The site on ZapD, a cell division protein from Gammaproteobacteria, mixes greasy and charged chemistry. Leucines and aromatic rings on its helices lie among acidic and basic side chains and loops with exposed backbone, so a binder has to cover the hydrocarbon without leaving polar groups buried and unpaired. The binder here is a nanobody of 116 residues, and numbering runs sequentially along each chain rather than by an antibody scheme. All structures are computed, and every effect on binding is a prediction, not a measurement.

Target sequence: MAKPASNLADHAATDGHGHYEQPVSERMRTFMRIEFLYQQLLYNSDLESVWSTRATVAGLLEVMAILARGDVRSEVHKELDHQLGVLQRFQSQPGVDSGRLDTLVRNLIESRAEVDAIGAKFLQPLKESDFLNAIKNRSAIPGGTCEFDLPEYSHWLRQPYSRRQQDVANWISPLRPLCDAVTEVLWLIRESAQPVDKLAINGMYQHNMQKDAHCRLLRVNLSDDSSLYPEISGSQHRFTVRFLEWSTIEKRAVQTGHDVPFQLSIC

Starting binder: EVQLQASGGGLVQAGGSLRLSCAASRSIRSLYAIGWYRQAPGKQRELVASIFGNGRTDYPDSVKGRFAISRDNAENTVYLQMNSLKPEDTAVYYCNTLTRDFRSFWGQGTQVTVSS

The predicted pose of the binder on its target:
Amino acid sequence: MAKPASNLADHAATDGHGHYEQPVSERMRTFMRIEFLYQQLLYNSDLESVWSTRATVAGLLEVMAILARGDVRSEVHKELDHQLGVLQRFQSQPGVDSGRLDTLVRNLIESRAEVDAIGAKFLQPLKESDFLNAIKNRSAIPGGTCEFDLPEYSHWLRQPYSRRQQDVANWISPLRPLCDAVTEVLWLIRESAQPVDKLAINGMYQHNMQKDAHCRLLRVNLSDDSSLYPEISGSQHRFTVRFLEWSTIEKRAVQTGHDVPFQLSIC
Amino acid sequence: EVQLQASGGGLVQAGGSLRLSCAASRSIRSLYAIGWYRQAPGKQRELVASIFGNGRTDYPDSVKGRFAISRDNAENTVYLQMNSLKPEDTAVYYCNTLTRDFRSFWGQGTQVTVSS
Repeated sequence: MAKPASNLADHAATDGHGHYEQPVSERMRTFMRIEFLYQQLLYNSDLESVWSTRATVAGLLEVMAILARGDVRSEVHKELDHQLGVLQRFQSQPGVDSGRLDTLVRNLIESRAEVDAIGAKFLQPLKESDFLNAIKNRSAIPGGTCEFDLPEYSHWLRQPYSRRQQDVANWISPLRPLCDAVTEVLWLIRESAQPVDKLAINGMYQHNMQKDAHCRLLRVNLSDDSSLYPEISGSQHRFTVRFLEWSTIEKRAVQTGHDVPFQLSIC
Repeated sequence: EVQLQASGGGLVQAGGSLRLSCAASRSIRSLYAIGWYRQAPGKQRELVASIFGNGRTDYPDSVKGRFAISRDNAENTVYLQMNSLKPEDTAVYYCNTLTRDFRSFWGQGTQVTVSS
């Protein structure tokens, strides 16, 4: 039941101001890159411009490249199992809304089943597309997919949006089980941690991870009118948030000398 | 513990519109989900709209396309815009929140009456 994906445009557009995230592991880095490309792909696919269709195809090829790594399906399955276990532990606790929690558990079980049902060769029809391969082979060349290099692509782009949209939908369809599952997992991870108020002294904040902590990603929130942005760096044992003052593209941003209140979520 | 205050109910003619408000006693960004339920006389309470912390929304088929849930994080308020109202939408409407530990809290209801 992939109903959560119906509002991806709202999700992508609603909270970019003052909100920053840092993956802590290679798995989370991969998932966040999939989410970014998938959101961008879906956004462009809903726009009628030929230029937006070009962006859709470019994004599709990038998502395919990440999903072609042999470990992505198993990593998604492992994370779905983890999240399912977390929700199921809540089912036994007193005071829990068992009806609403049961619905969430069923949705995750369905997502896991959809991920398990895709074959190891789920990308094969896309990889065998002569049309997509011609575009892929030219995409590394600046301007390489222009009319004189790929007249078939130019001809297809001149088709009505409805025909382009149908072809795009058919290409996206085999990606949906994994991409929707990644979106759902990241959503649960982000919702798992309550933001905590923190203060960066002279623009710097250091945090020591507890020995048993299994942090997946960090979220930093600033006020909407801040001219600061954070740089987050560190290891599995310690991370640092540095707040930089930004003014224009012509000036290097510098760490602020002021104390900075912010919200931290360790997800 | 979250306290919710629902308001905006009233009498409206069929085909009309009404907007309900639900004010929360704490930041709605810290909540997992906020939803609107309704209960008609003699019927069980039913969900009519949900909005999650990340902005996702969900609606049952009976109201999809007619109802829209939205939120204002600065005012800690969630709204339910109800359009194309029908007599069968007559009910007491409750807002509800789900906290991050999956506990549910209810506001007092507001009466919506749709006359033919």

Each trial mutates the incumbent, the best design so far. When introduced into the starting binder, leucine in place of Phe102 is predicted to impair binding. This CDR3 phenylalanine nestles among the target's Leu87, Phe90, Leu101 and Leu104, and its backbone pairs with that of target Asp97. The variant yields no reliable pose, so it is only an inference that leucine is too small for this pocket.

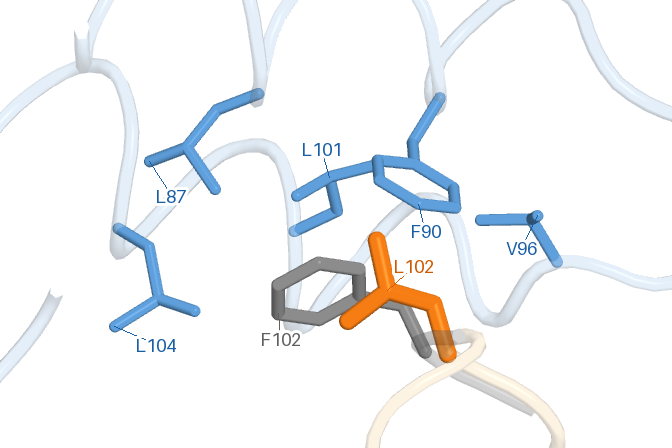
Leucine (orange) in place of Phe102 (gray), laid onto the earlier pose, with target Leu87, Phe90, Leu101 and Leu104 in blue. These views use one predicted model apiece and draw its polar contacts as dashes; the text follows the consensus of the predictions, so the two can differ.

Given threonine in place of Ser30, the variant is expected to equal the incumbent. This CDR1 serine only grazes target Gln194, whereas threonine, with its extra methyl group, rests against it in a shifted pose. The added contact brings no evident gain, and serine stays.

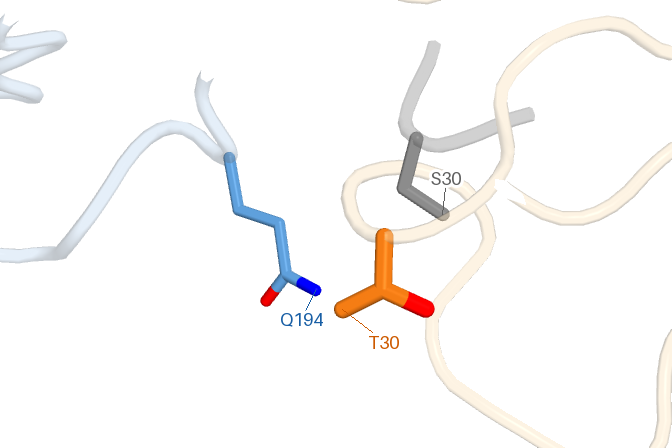
Threonine in place of Ser30, beside target Gln194.

The binder bearing isoleucine in place of Phe102 is predicted to hold the target less well than the incumbent. It cannot be placed with confidence either. Both aliphatic replacements are greasy, which suggests that the pocket needs the size or flat shape of the ring too.

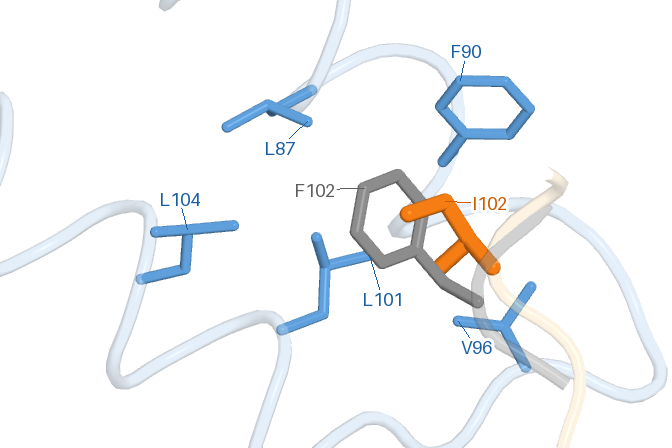
Isoleucine in place of Phe102, with target Leu87, Phe90, Leu101 and Leu104.

With lysine in place of Arg56, the modelled complex seems far more tightly bound. The CDR2 arginine lies against target Trp187, while lysine forms a salt bridge with target Glu184, and the pose shifts. The binder's Tyr32 reaches target Leu188, and its framework joins in, with Tyr37 hydrogen bonding to target Asp97 and Leu47 meeting target Arg100. In exchange, binder Phe52 leaves target Trp187, and target Glu191 loses a hydrogen bond with binder Asn54 and a salt bridge with binder Arg100. The gain may come from this wider resettling. The variant becomes the incumbent.

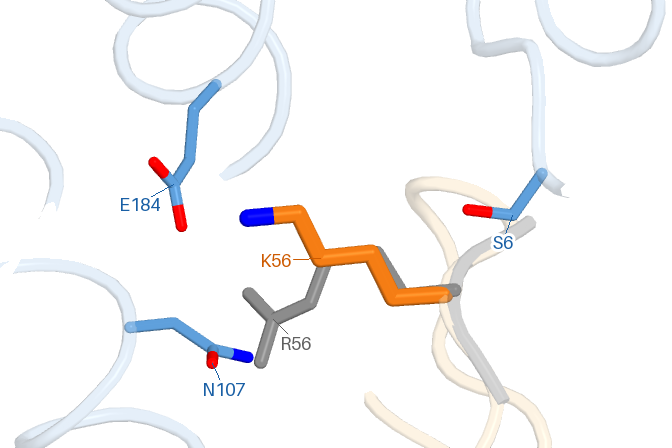
Lysine in place of Arg56, with the old binder laid onto the new pose near target Ser6, Asn107 and Glu184.

With phenylalanine in place of Lys56, the binder appears to match the incumbent in predicted affinity. The ring gives up the salt bridge and leans on target Pro4 and Thr103. That bridge therefore looks replaceable, and the earlier gain may owe more to removing arginine than to adding lysine. Lysine is kept.

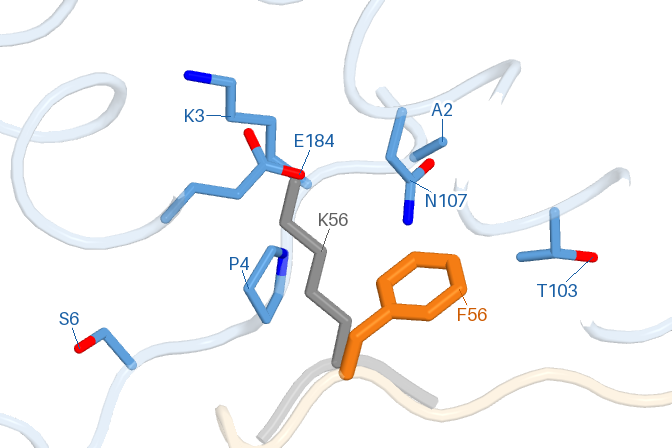
Phenylalanine in place of Lys56, with target Pro4, Thr103 and Glu184.

For lysines in place of both Tyr32 and Arg103, predicted affinity is diminished versus the incumbent. In CDR1, the tyrosine spans target Trp187, Leu188 and Glu191, but lysine keeps only Glu191, adding a hydrogen bond to its backbone. In CDR3, Lys103 still touches target Gly95 but lacks arginine's hydrogen bond to the backbone of target Pro94. Either loss could be responsible.

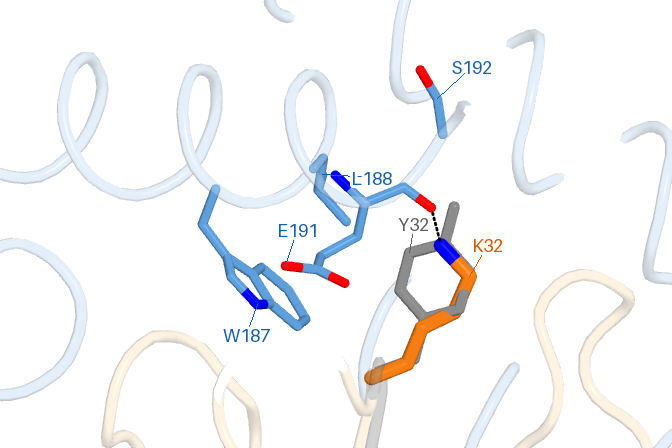
Lysine in place of Tyr32, with target Trp187, Leu188 and Glu191.

When introduced into the incumbent, tyrosine in place of Phe102 severely impairs computed binding. It touches the same four hydrophobic target residues and keeps the backbone hydrogen bond, so the contacts do not explain the result. One plausible cost is stripping water from a hydroxyl that finds no partner in the pocket.

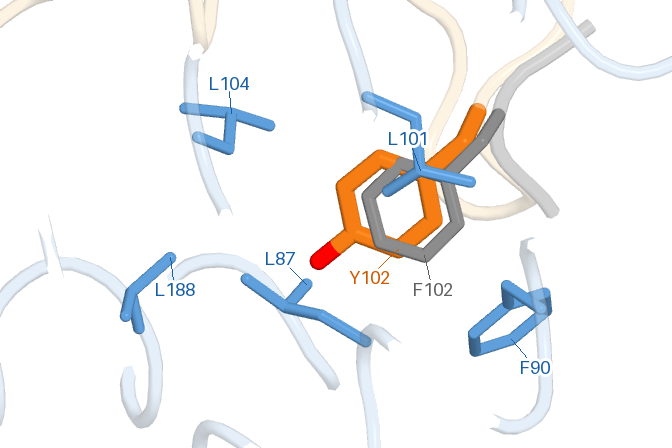
Tyrosine in place of Phe102, among target Leu87, Phe90, Leu101, Leu104 and Leu188.

Given phenylalanine in place of Tyr32, the variant is expected to bind about as well as the incumbent. The ring still covers target Trp187, Leu188 and Glu191 and adds target Ser192. Here the hydroxyl seems dispensable, though removing it offers no advantage, and tyrosine stays.

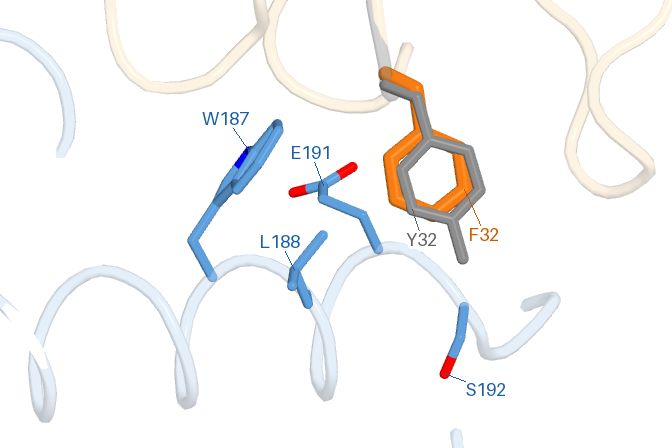
Phenylalanine in place of Tyr32, with target Trp187, Leu188, Glu191 and Ser192.

The binder bearing tyrosine in place of Ser30 and asparagine in place of Phe52 is predicted to stick far worse than the incumbent. Ser30 brushes target Glu191, while tyrosine finds no lasting partner. In CDR2, Phe52 covers target Arg100, Thr103 and Leu104, but asparagine sits against target Trp187 instead. Binder Tyr37, Leu47 and Ser50 also lose their hold on target Asp97 and Arg100, although other contacts form. Losing the Phe52 ring is the likelier cause, but this pair does not isolate it.

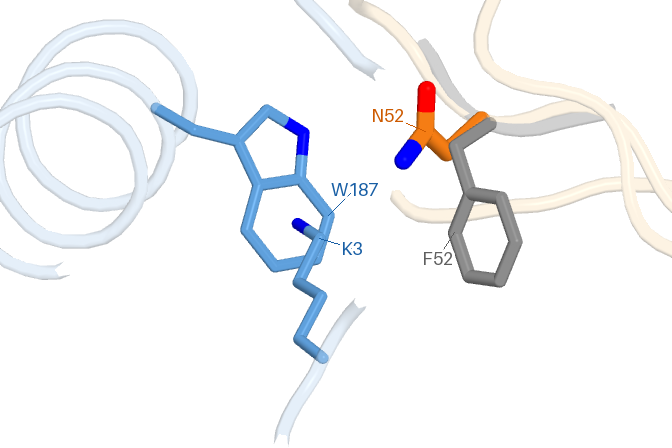
Asparagine in place of Phe52, with the old binder laid onto the new pose near target Lys3 and Trp187.

With glycine in place of Arg29 and isoleucine in place of Asn54, the modelled complex seems more loosely bound. The CDR1 arginine makes only glancing contacts, most of which vanish. In CDR2, isoleucine trades asparagine's contact with target Trp187 for target Thr183 and Glu184. Binder Lys56 gains a salt bridge to target Glu110, but binder Ser50 and Asp58 let go of target Arg100 and Thr103, respectively. Either this rearrangement or a floppier CDR1 could account for the decline.

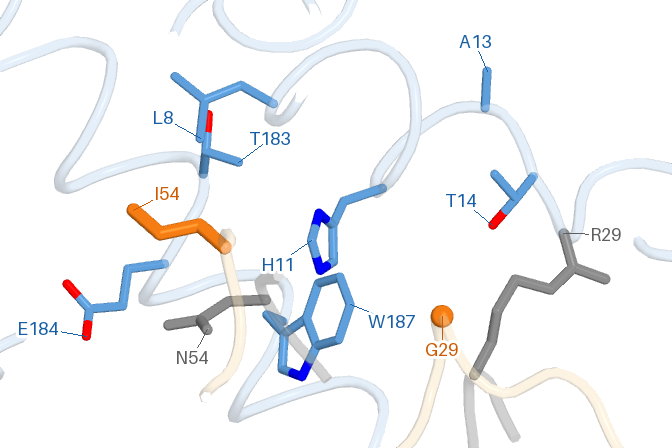
Isoleucine in place of Asn54 and glycine in place of Arg29, with target His11, Thr183, Glu184 and Trp187.

With phenylalanine in place of Leu98, the binder is predicted to underperform the incumbent. This CDR3 leucine rests on target Asp97 and Arg100. The ring keeps both and extends to target Leu101 and Leu104, while binder Leu47 loses target Arg100. The wider reach does not help, perhaps because the ring crowds a surface that binder Phe102 already uses.

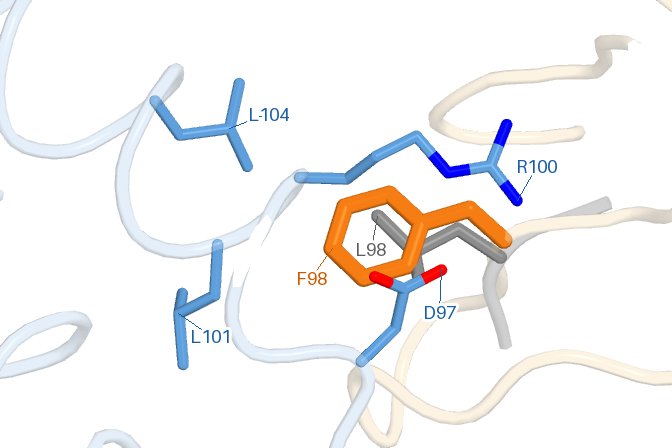
Phenylalanine in place of Leu98, with target Asp97, Arg100, Leu101 and Leu104.

For aspartates in place of Gly53 and Gly55, computed affinity falls below the incumbent's. Both CDR2 glycines make only faint contact. Asp53 gains a hydrogen bond to target Trp187 but brings its negative charge close to target Glu191, and Asp55 has no steady partner. Binder Arg100 also loses its grip on target Ala193. Charge repulsion is a reasonable suspect, as is the loss of glycine's backbone freedom.

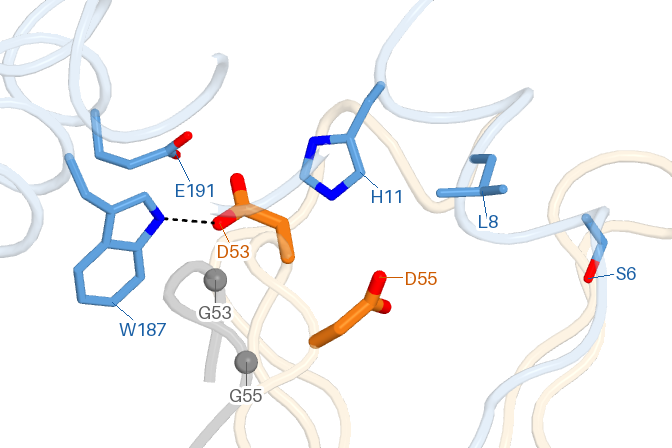
Aspartates in place of Gly53 and Gly55, with target Ser6, Leu8, Trp187 and Glu191.

When introduced together, phenylalanine in place of Gly55 and tyrosine in place of Asp58 are predicted to impair binding greatly. Like the glycine, Phe55 merely skims the target's N-terminal stretch. Tyr58 forfeits aspartate's hydrogen bond to target Thr103 and makes no stable contact, and the binder's contacts around target Asp97 and Arg100 are reshuffled. The rings seem to add bulk with little to rest on, though their separate effects are unknown.

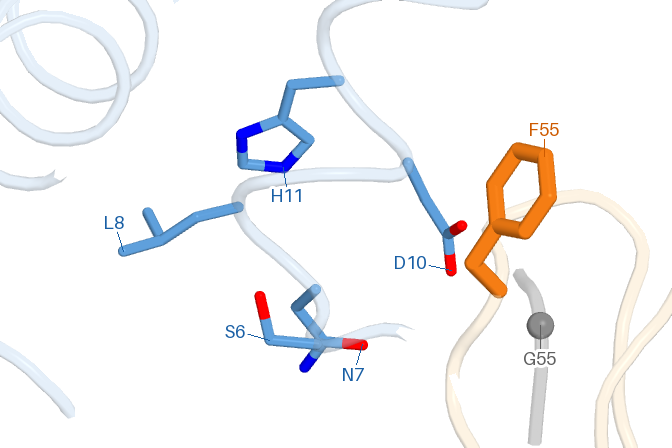
Phenylalanine in place of Gly55, near target Ser6, Asn7 and Leu8.

Given lysine in place of the binder's Arg100, the variant is expected to fall short of the incumbent. This CDR3 arginine hydrogen bonds to the backbone of target Glu191 and Ala193 and lies along target Ala193 and Gln194. Lysine engages only target Glu191, adding a salt bridge, and binder Arg29 gains another with target Asp15. Arginine's broad guanidinium group, able to span two backbone carbonyls, seems worth more than these charge pairs.

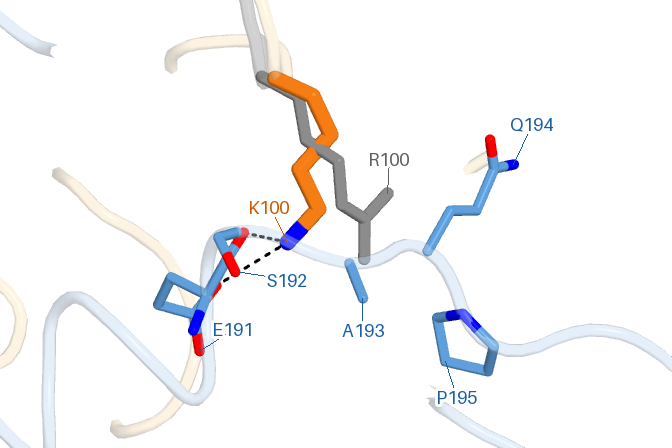
Lysine in place of binder Arg100, with target Glu191, Ala193 and Gln194.

The binder bearing valine in place of Phe52 is predicted to stick far less well than the incumbent. No trustworthy pose emerges, but valine is probably too short to cover target Arg100, Thr103 and Leu104. This single mutation supports the suspicion that the ring matters here.

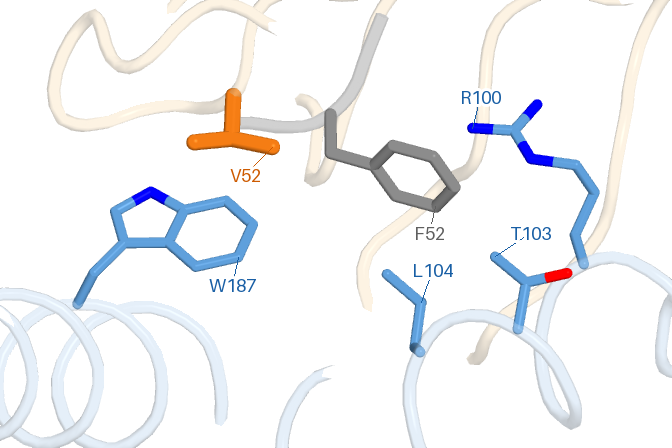
Valine in place of Phe52, with target Arg100, Thr103, Leu104 and Trp187.

With histidine in place of Phe102, the modelled complex seems much more loosely bound. The binder adopts a different pose, with histidine out of the hydrophobic pocket, against target Trp187, Arg190 and Glu191, and hydrogen bonded to the backbone of that tryptophan. A flat ring apparently does not suffice when it is smaller and polar.

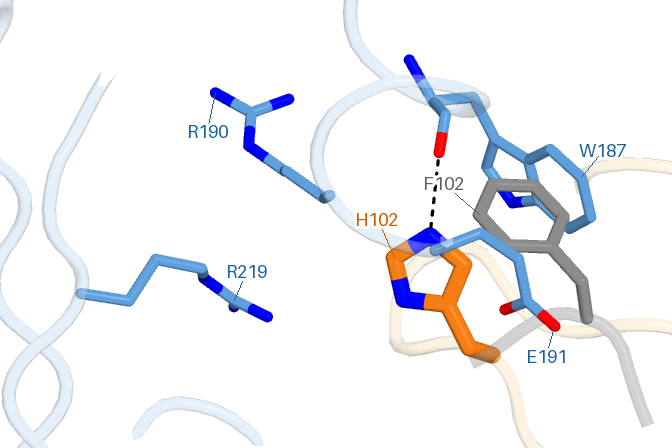
Histidine in place of Phe102, with the old binder laid onto the new pose near target Trp187, Arg190 and Glu191.

With asparagines in place of Ser30 and Ser104, the binder is predicted to outbind the incumbent. Asn30 remains peripheral, grazing target Glu191 and now Arg219. In CDR3, Asn104 preserves serine's hydrogen bonds to target Asp97 and Arg100 and also presses against that aspartate. The amide's closer fit may explain the gain, but neither mutation is tested alone. Both are carried forward.

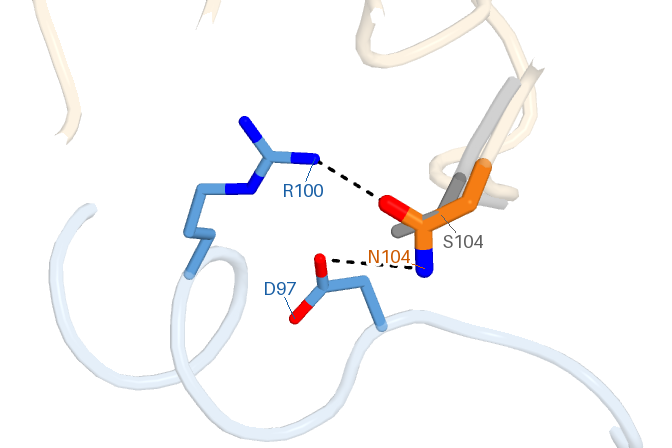
Asparagine in place of Ser104, with target Asp97 and Arg100.

The best design overall thus carries lysine in place of Arg56 and asparagines in place of Ser30 and Ser104. It is predicted to bind far better than the starting binder, with moderate confidence in its modelled interface.

Final binder: EVQLQASGGGLVQAGGSLRLSCAASRSIRNLYAIGWYRQAPGKQRELVASIFGNGKTDYPDSVKGRFAISRDNAENTVYLQMNSLKPEDTAVYYCNTLTRDFRNFWGQGTQVTVSS

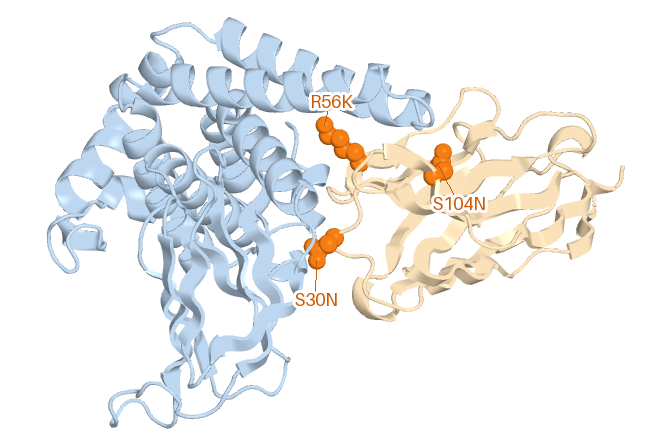
The final complex, with the target pale blue, the binder pale orange and the side chains that differ from the start as orange spheres.

The predictions favor a binder anchored by two phenylalanines, Phe102 in the pocket of target Leu87, Phe90, Leu101 and Leu104, and Phe52 across target Arg100, Thr103 and Leu104. At binder position 32, either tyrosine or phenylalanine serves to cover target Trp187 and Leu188. Around these rings they favor arginine at binder position 100 to bond with the target's backbone, leucine over phenylalanine at 98, and lysine or phenylalanine over arginine at 56. Asparagine at 104, facing target Asp97 and Arg100, is favored in company with asparagine at 30.

They argue against aliphatic or polar replacements at binder position 102 and smaller side chains at 52. Less firmly, since the mutations come in pairs, they discourage acids at 53 and 55, large rings at 55 and 58, and lysines at 32 and 103. Extra contacts or salt bridges alone are a poor guide to predicted affinity at this site.